Designing a minibinder for a Chitinophaga DinB superfamily protein

How does a small protein cover a surface that mixes oily side chains with polar backbone? This site, on a DinB superfamily protein from Chitinophaga, presents tryptophans, leucines and methionines beside a strand whose edge can make hydrogen bonds. All structures and outcomes here are computed from predicted interfaces, not measured.

Target sequence: MPAIFNSTELLDQLQYKVSRLLTQVAEDLAHLPAPVLQLPPDQHKWSAIQCLEHLNIYSRYYLPQLAKAIQTAQAHQQAATPQFKSGWLGNWFTGIMEPKPNGSLPMRMQSPKSARPAATPDVTSVMNEFISGQQQLLLLLQQAHSVNLAQPKIPTTLSKLVKFSLGDTFRFFIAHEERHVLQALRAVGPC

Starting binder, 63 residues: VDYDDDDSDDEGTINLGSARLQEFLRAVYVLRHSPDPADREAARRTLRRLAPYWPGDYSFIDQ

Structure prediction before any mutation:
Amino acid sequence: MPAIFNSTELLDQLQYKVSRLLTQVAEDLAHLPAPVLQLPPDQHKWSAIQCLEHLNIYSRYYLPQLAKAIQTAQAHQQAATPQFKSGWLGNWFTGIMEPKPNGSLPMRMQSPKSARPAATPDVTSVMNEFISGQQQLLLLLQQAHSVNLAQPKIPTTLSKLVKFSLGDTFRFFIAHEERHVLQALRAVGPC
Amino acid sequence: VDYDDDDSDDEGTINLGSARLQEFLRAVYVLRHSPDPADREAARRTLRRLAPYWPGDYSFIDQ
Repeated sequence: MPAIFNSTELLDQLQYKVSRLLTQVAEDLAHLPAPVLQLPPDQHKWSAIQCLEHLNIYSRYYLPQLAKAIQTAQAHQQAATPQFKSGWLGNWFTGIMEPKPNGSLPMRMQSPKSARPAATPDVTSVMNEFISGQQQLLLLLQQAHSVNLAQPKIPTTLSKLVKFSLGDTFRFFIAHEERHVLQALRAVGPC
Repeated sequence: VDYDDDDSDDEGTINLGSARLQEFLRAVYVLRHSPDPADREAARRTLRRLAPYWPGDYSFIDQ
């Protein structure tokens, strides 16, 4: 079933989540030596830096799309509303990606071939792009407070037939980031 | 968790690049957008067949 959100509370929560992801990366990953960040935990899993590069692949598409949707909504005076009703597909995809409060994942996932990171991404460039991308995402979330979260539609990378609302795109994008930052933290995890 | 080297789906796993997911998404599109009741009913049958592979609330299939 679609969920109904208070729009301001949803955006505030999403801004908090992105700020927390930035803090986790800065405190727990960014200072680690490149060989640690590049070491997969086993031969079938991504290294921490591969997780971040995977997220950068998505950001290269979605950040411009989010910016365009907000700019278009502003130009067409699609004003904010107190409530946002999520679509079924957007809510479903967000729900299967988002880590639970206890850190468990609701479902195992495999990424499409187009989103697979290189085997040994450059640590400095990937980290800098990720941090810069999250800072841009925070600015977009702040701007989104003034626009309708339901009326703008964004084509997804899931299928050429699938578009999400602006609100659901933010939810999906950030849930996906929470999932892979958690994966990155586990890749460098305790001995 | 695991990264993707192939298109196979198991119960309790979703492969975002798989033909099964694309079939599911096409059926959702037809159900939502087709004016033809026969097309919509065929889409419902597809969705009922595919829904057991992934958890979720599928009550939208039947309205």

The binder pairs a short strand with target R108 to Q110, lays its first helix across target L89, F93 and L161, and brings a late loop against target W88 and W92. Each mutant edits the baseline, the best binder so far, which is initially the starting design.

1. What does D4W+G17F do? Prediction: a much weaker binder, with no reliable docked structure. In the binder's loops, D4 has no lasting target contact and G17 only grazes target P112. Large rings might crowd these places, or losing glycine might strain the turn between strand and helix, but the effects cannot be separated.

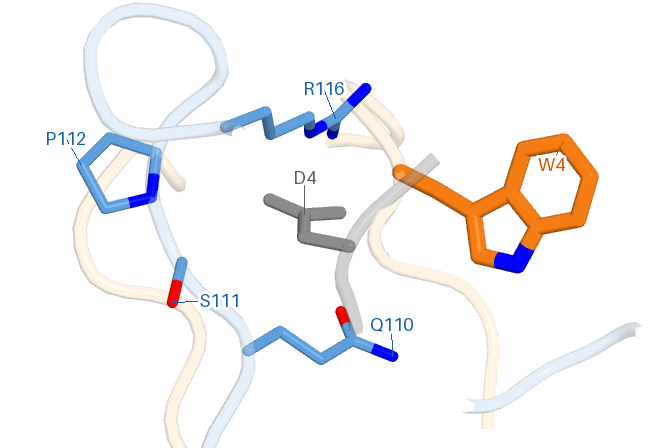
D4W laid onto the baseline pose near target Q110, S111, P112 and R116, with the old side chain gray, the new one orange and target residues blue. These views use one predicted model apiece and draw its polar contacts as dashes; only those that persist from model to model count as bonds in the text.

2. How does L25R+R26F fare? Prediction: the complex is greatly destabilized, and the binder finds no dependable position. On its first helix, L25 lies against target L89, F93, L158, S159 and V162, while R26 rests on target L161. Pushing a charged arginine into leucine's largely oily pocket is a plausible cause, though the other edit may contribute.

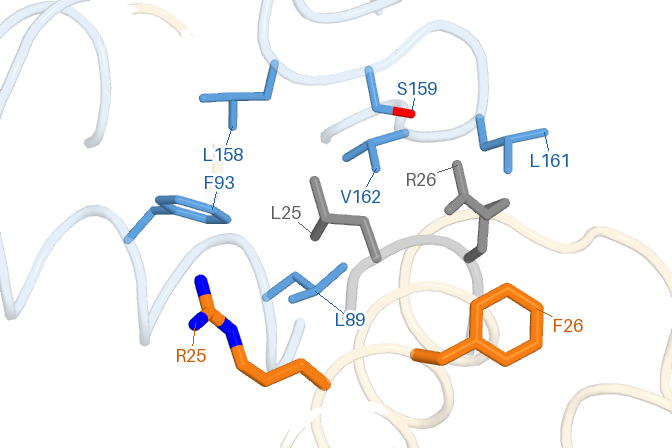
L25R+R26F laid onto the baseline pose near target L89, F93, L158, S159, L161 and V162.

3. What follows from P55I+G56F? Prediction: far weaker binding, again without a trustworthy placement. Binder P55 touches target M107 and hydrogen-bonds through its backbone to target W92, which binder G56 just brushes. Proline and glycine have unusual backbone preferences, so replacing both may undo the loop's shape.

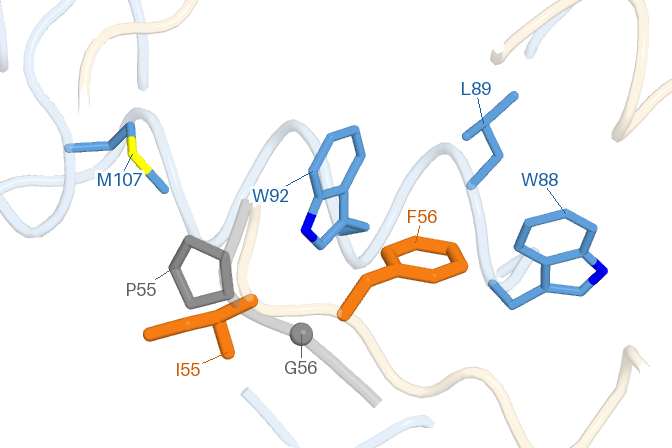
P55I+G56F with target W88, L89, W92 and M107.

4. What about Y3L+D4T+Q22M+L25V? Prediction: a weaker binder. In the N-terminal loop, L3 gives up tyrosine's contact with target W46, while T4 meets target W46 and R116. On the helix, M22 touches target S159 but loses glutamine's hydrogen bond to the target L158 backbone. The shorter V25 keeps target L89, F93 and V162 but misses L158 and S159. A loosened helix may explain the decline.

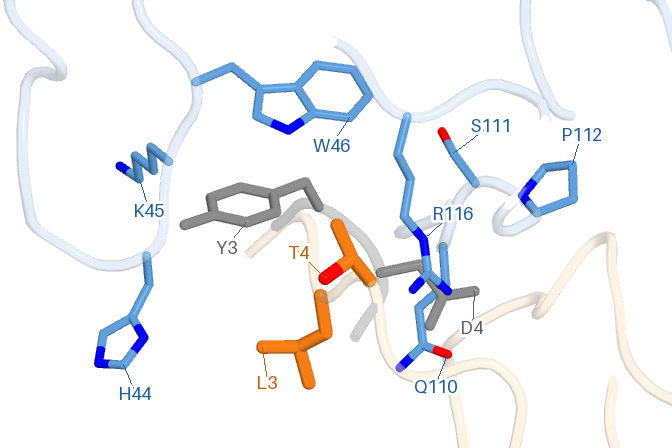
Y3L+D4T near target H44, W46, Q110 and R116.

5. How does Y29H+Y58F compare? Prediction: the complex is stabilized. Binder H29, on the helix, rests on target L161 as tyrosine does. In the late loop, F58 keeps target W88 and adds W92. Removing the hydroxyl may let this ring settle between the tryptophans, although neither edit is tested alone. Both are carried into the new baseline.

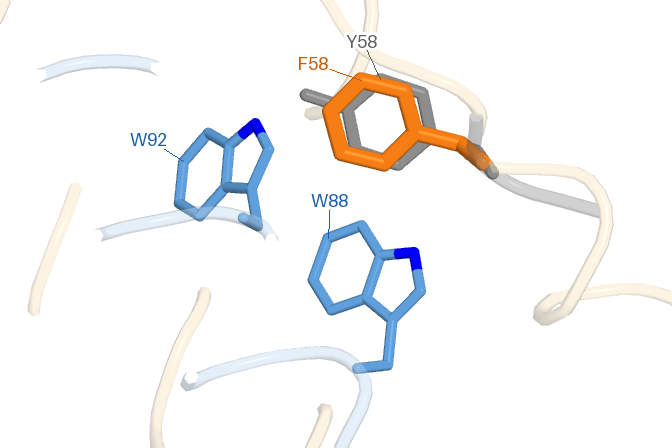
Y58F with target W88 and W92.

6. What happens with L25I+G56A? Prediction: binding is expected to be much weaker. The binder shifts, and I25 misses target L89. Binder A56 leans on target W92, but neighboring P55 loses its hydrogen bond to that residue. Binder F24 moves from target W88 to L89 and W92, and binder H29 leaves target L161. Even a relocated branch and an added methyl appear enough, together, to upset the fit.

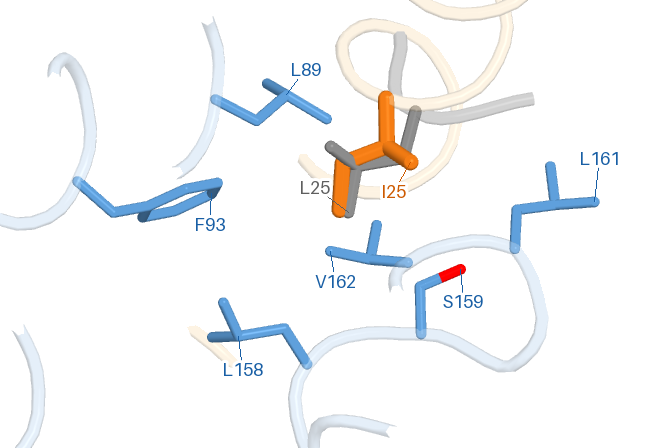
L25I with target L89, F93, L158, S159, L161 and V162.

7. Where does I14L+L16F+H29Y+F58Y lead? Prediction: to a strongly destabilized complex. Binder L14 keeps the strand's hydrogen bonds but loses target I96. Binder F16 spreads beyond target M109 to F93, M97, P112 and L158, while binder L21 loses target F93, perhaps displaced by the ring. The other edits restore the starting tyrosines: Y29 still meets target L161, and Y58 holds target W92 but not W88. A side chain can gain contacts while the design as a whole suffers.

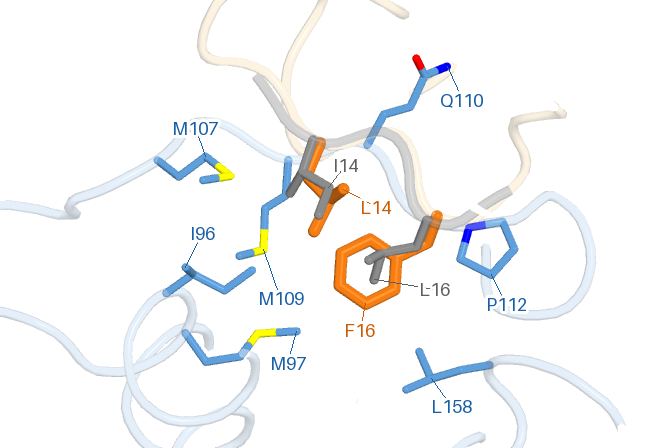
I14L+L16F with target I96, M97, M107, M109, P112 and L158.

8. What is the effect of D4N+H29Q? Prediction: a weaker binder. In the current baseline, binder D4 lies against target W46, Q110 and H180 and hydrogen-bonds to target S111 and Q183. Neutral N4 merely skims target H44. Binder Q29 stays on target L161 and adds a hydrogen bond to its backbone, so the released N-terminal loop seems the likelier cost.

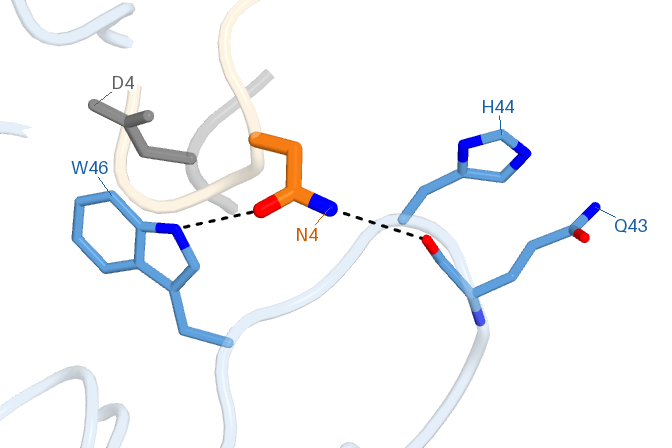
D4N near target Q43, H44 and W46, with the old binder laid onto the new pose.

9. How does D6M+F24K+L25A+G56R turn out? Prediction: the complex is severely destabilized, with no credible docking. Binder D6 has no regular partner, but F24 covers target W88 and L25 fills the oily pocket. Lysine and alanine probably strip away much of that nonpolar cover, while R56 puts bulk and charge where glycine skims target W92.

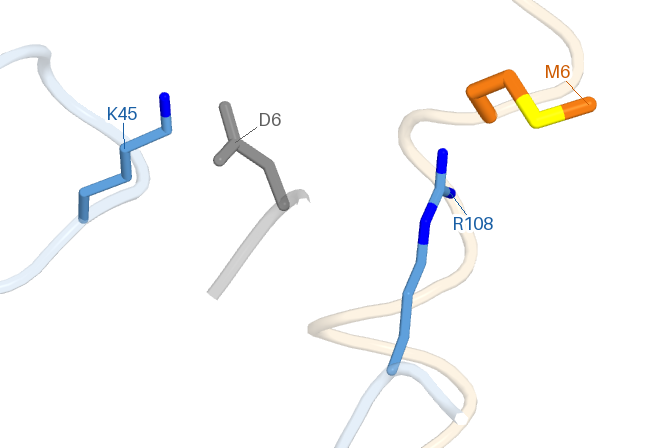
D6M laid onto the baseline pose near target K45 and R108.

10. What comes of Q22S+F60V? Prediction: a far weaker binder. Binder S22 loses the hydrogen bond to the target L158 backbone, presumably because serine is too short. Binder V60 still touches target W88, now joined by binder I61, but offers less flat surface than phenylalanine. Either change could matter.

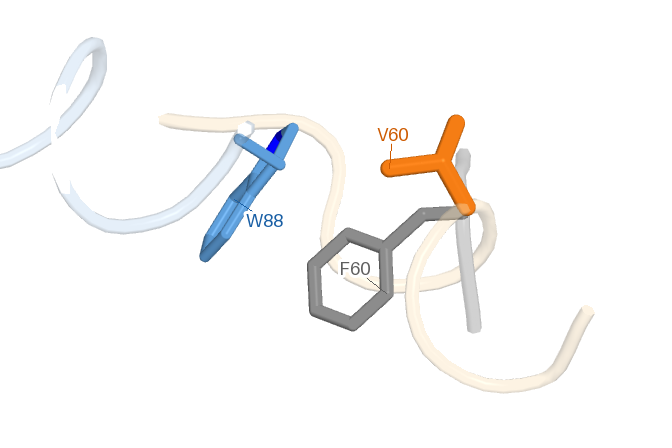
F60V with target W88.

11. And Y3D+I14L+L16A+F58I? Prediction: much weaker binding, with no convincing arrangement of the complex. Binder Y3 only brushes the target, but I14 sits against target I96, M107 and M109, L16 against M109, and F58 against W88 and W92. Reshaping or shrinking these side chains probably weakens the strand and late loop together.

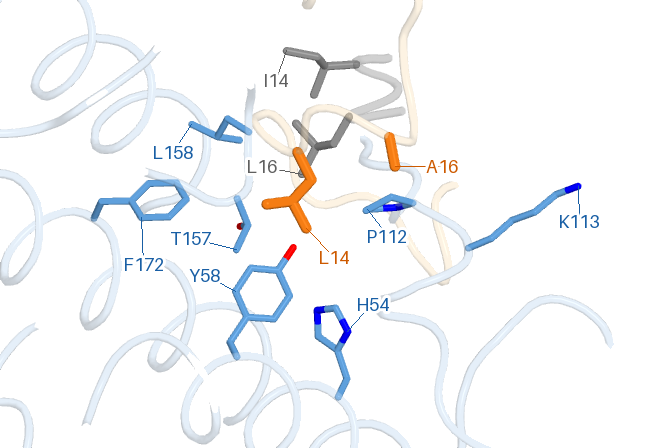
I14L+L16A laid onto the baseline pose near target P112, K113, T157 and L158.

12. What does D2Y+L21E bring? Prediction: a large destabilization, leaving the binder's position uncertain. Binder D2 hardly meets target Q110, whereas L21, on the helix, rests on target F93. Burying a carboxylate against that ring is the more likely problem, since it would shed water without gaining a charged partner.

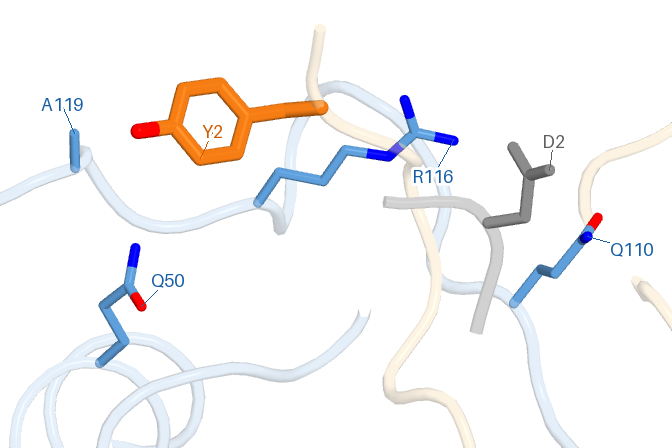
D2Y laid onto the baseline pose near target Q50, Q110, R116 and A119.

13. How does D9T+E11P+S34N+D39E perform? Prediction: a weaker binder. Binder T9 loses aspartate's hydrogen bond to target S104. The other edited positions, in loops and the second helix, have no lasting target contact before or after. The binder shifts, its R32 meeting target L89 and its G12 losing a backbone hydrogen bond to target R108. These contacts do not clearly identify a cause.

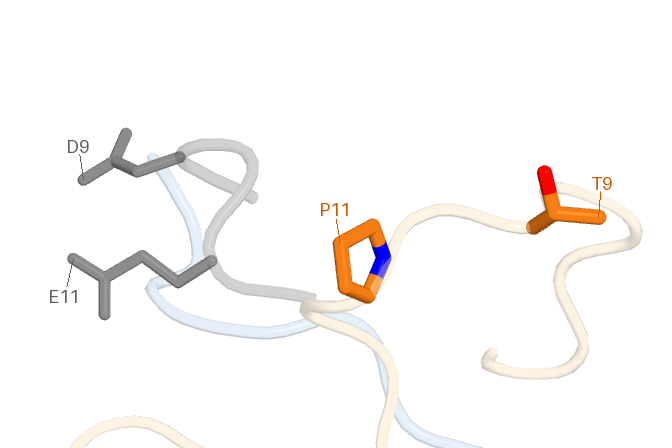
D9T+E11P, with the old binder laid onto the new pose and no target residue close enough to draw.

14. What results from S8N+D9T+D10P+V28Y? Prediction: the mutant is expected to be a stronger binder. On the helix, Y28 keeps valine's contact with target L89 and extends to W88, plausibly covering more oily surface. Binder N8 and T9 let go of target L105 and S104, and T9 and P10 graze target Q110. As the binder shifts, its D4 forms salt bridges with target K113 and R116. D9T and the loss of binder G12's hydrogen bond also occur in the previous mutant, so neither alone decides the outcome. No edit can take sole credit, and all four enter the baseline.

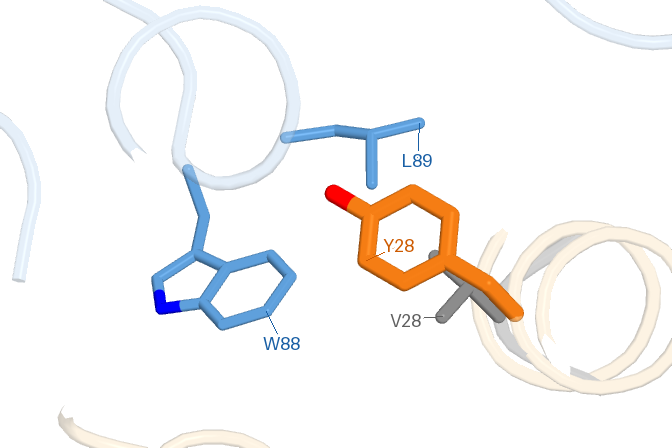
V28Y with target W88 and L89.

15. What does E11P+R32K change? Prediction: the complex is about equally stable, and the baseline stays. Binder P11 keeps the backbone hydrogen bond to target R108, which evidently needs no glutamate side chain. Position 32 on the binder's helix has no lasting contact as either arginine or lysine.

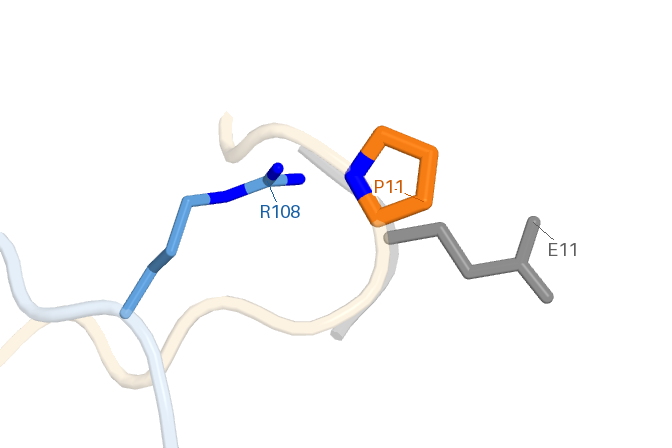
E11P with target R108.

The best design is mutant 14, carrying S8N+D9T+D10P+V28Y+Y29H+Y58F. It has a confidently modelled interface and is predicted to bind much more strongly than the start.

Final sequence: VDYDDDDNTPEGTINLGSARLQEFLRAYHVLRHSPDPADREAARRTLRRLAPYWPGDFSFIDQ

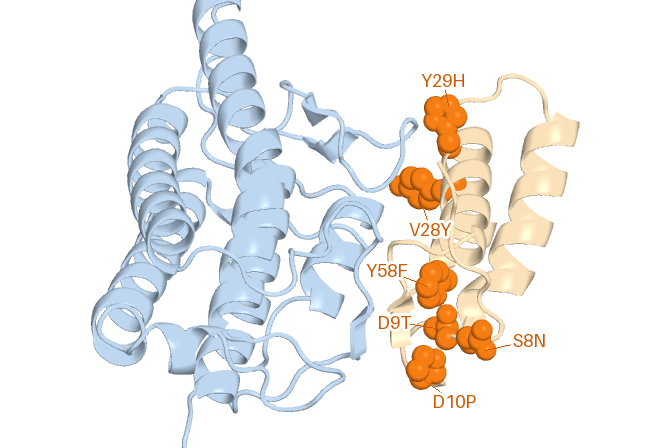
The final complex, with the target pale blue, the binder pale orange and side chains that differ from the start as orange spheres.

What does this target want? The predictions favor a binder strand paired with target R108 and Q110, with I14 and L16 as nonpolar supports. They favor a helix with leucines at 21 and 25 against the patch around target F93, glutamine at 22 to reach the target L158 backbone, and R26 and H29 resting on target L161. Target W88 and W92 suit an aromatic cover from binder F24, Y28, W54, F58 and F60, with P55 and G56 retained in the loop. An aspartate at binder position 4 can pair with target K113 and R116.

The predictions argue against charges at binder positions 21, 24 and 25, smaller or differently branched side chains in the oily contacts, and replacing G56. Because every mutant combines edits, these preferences remain inferences about individual positions.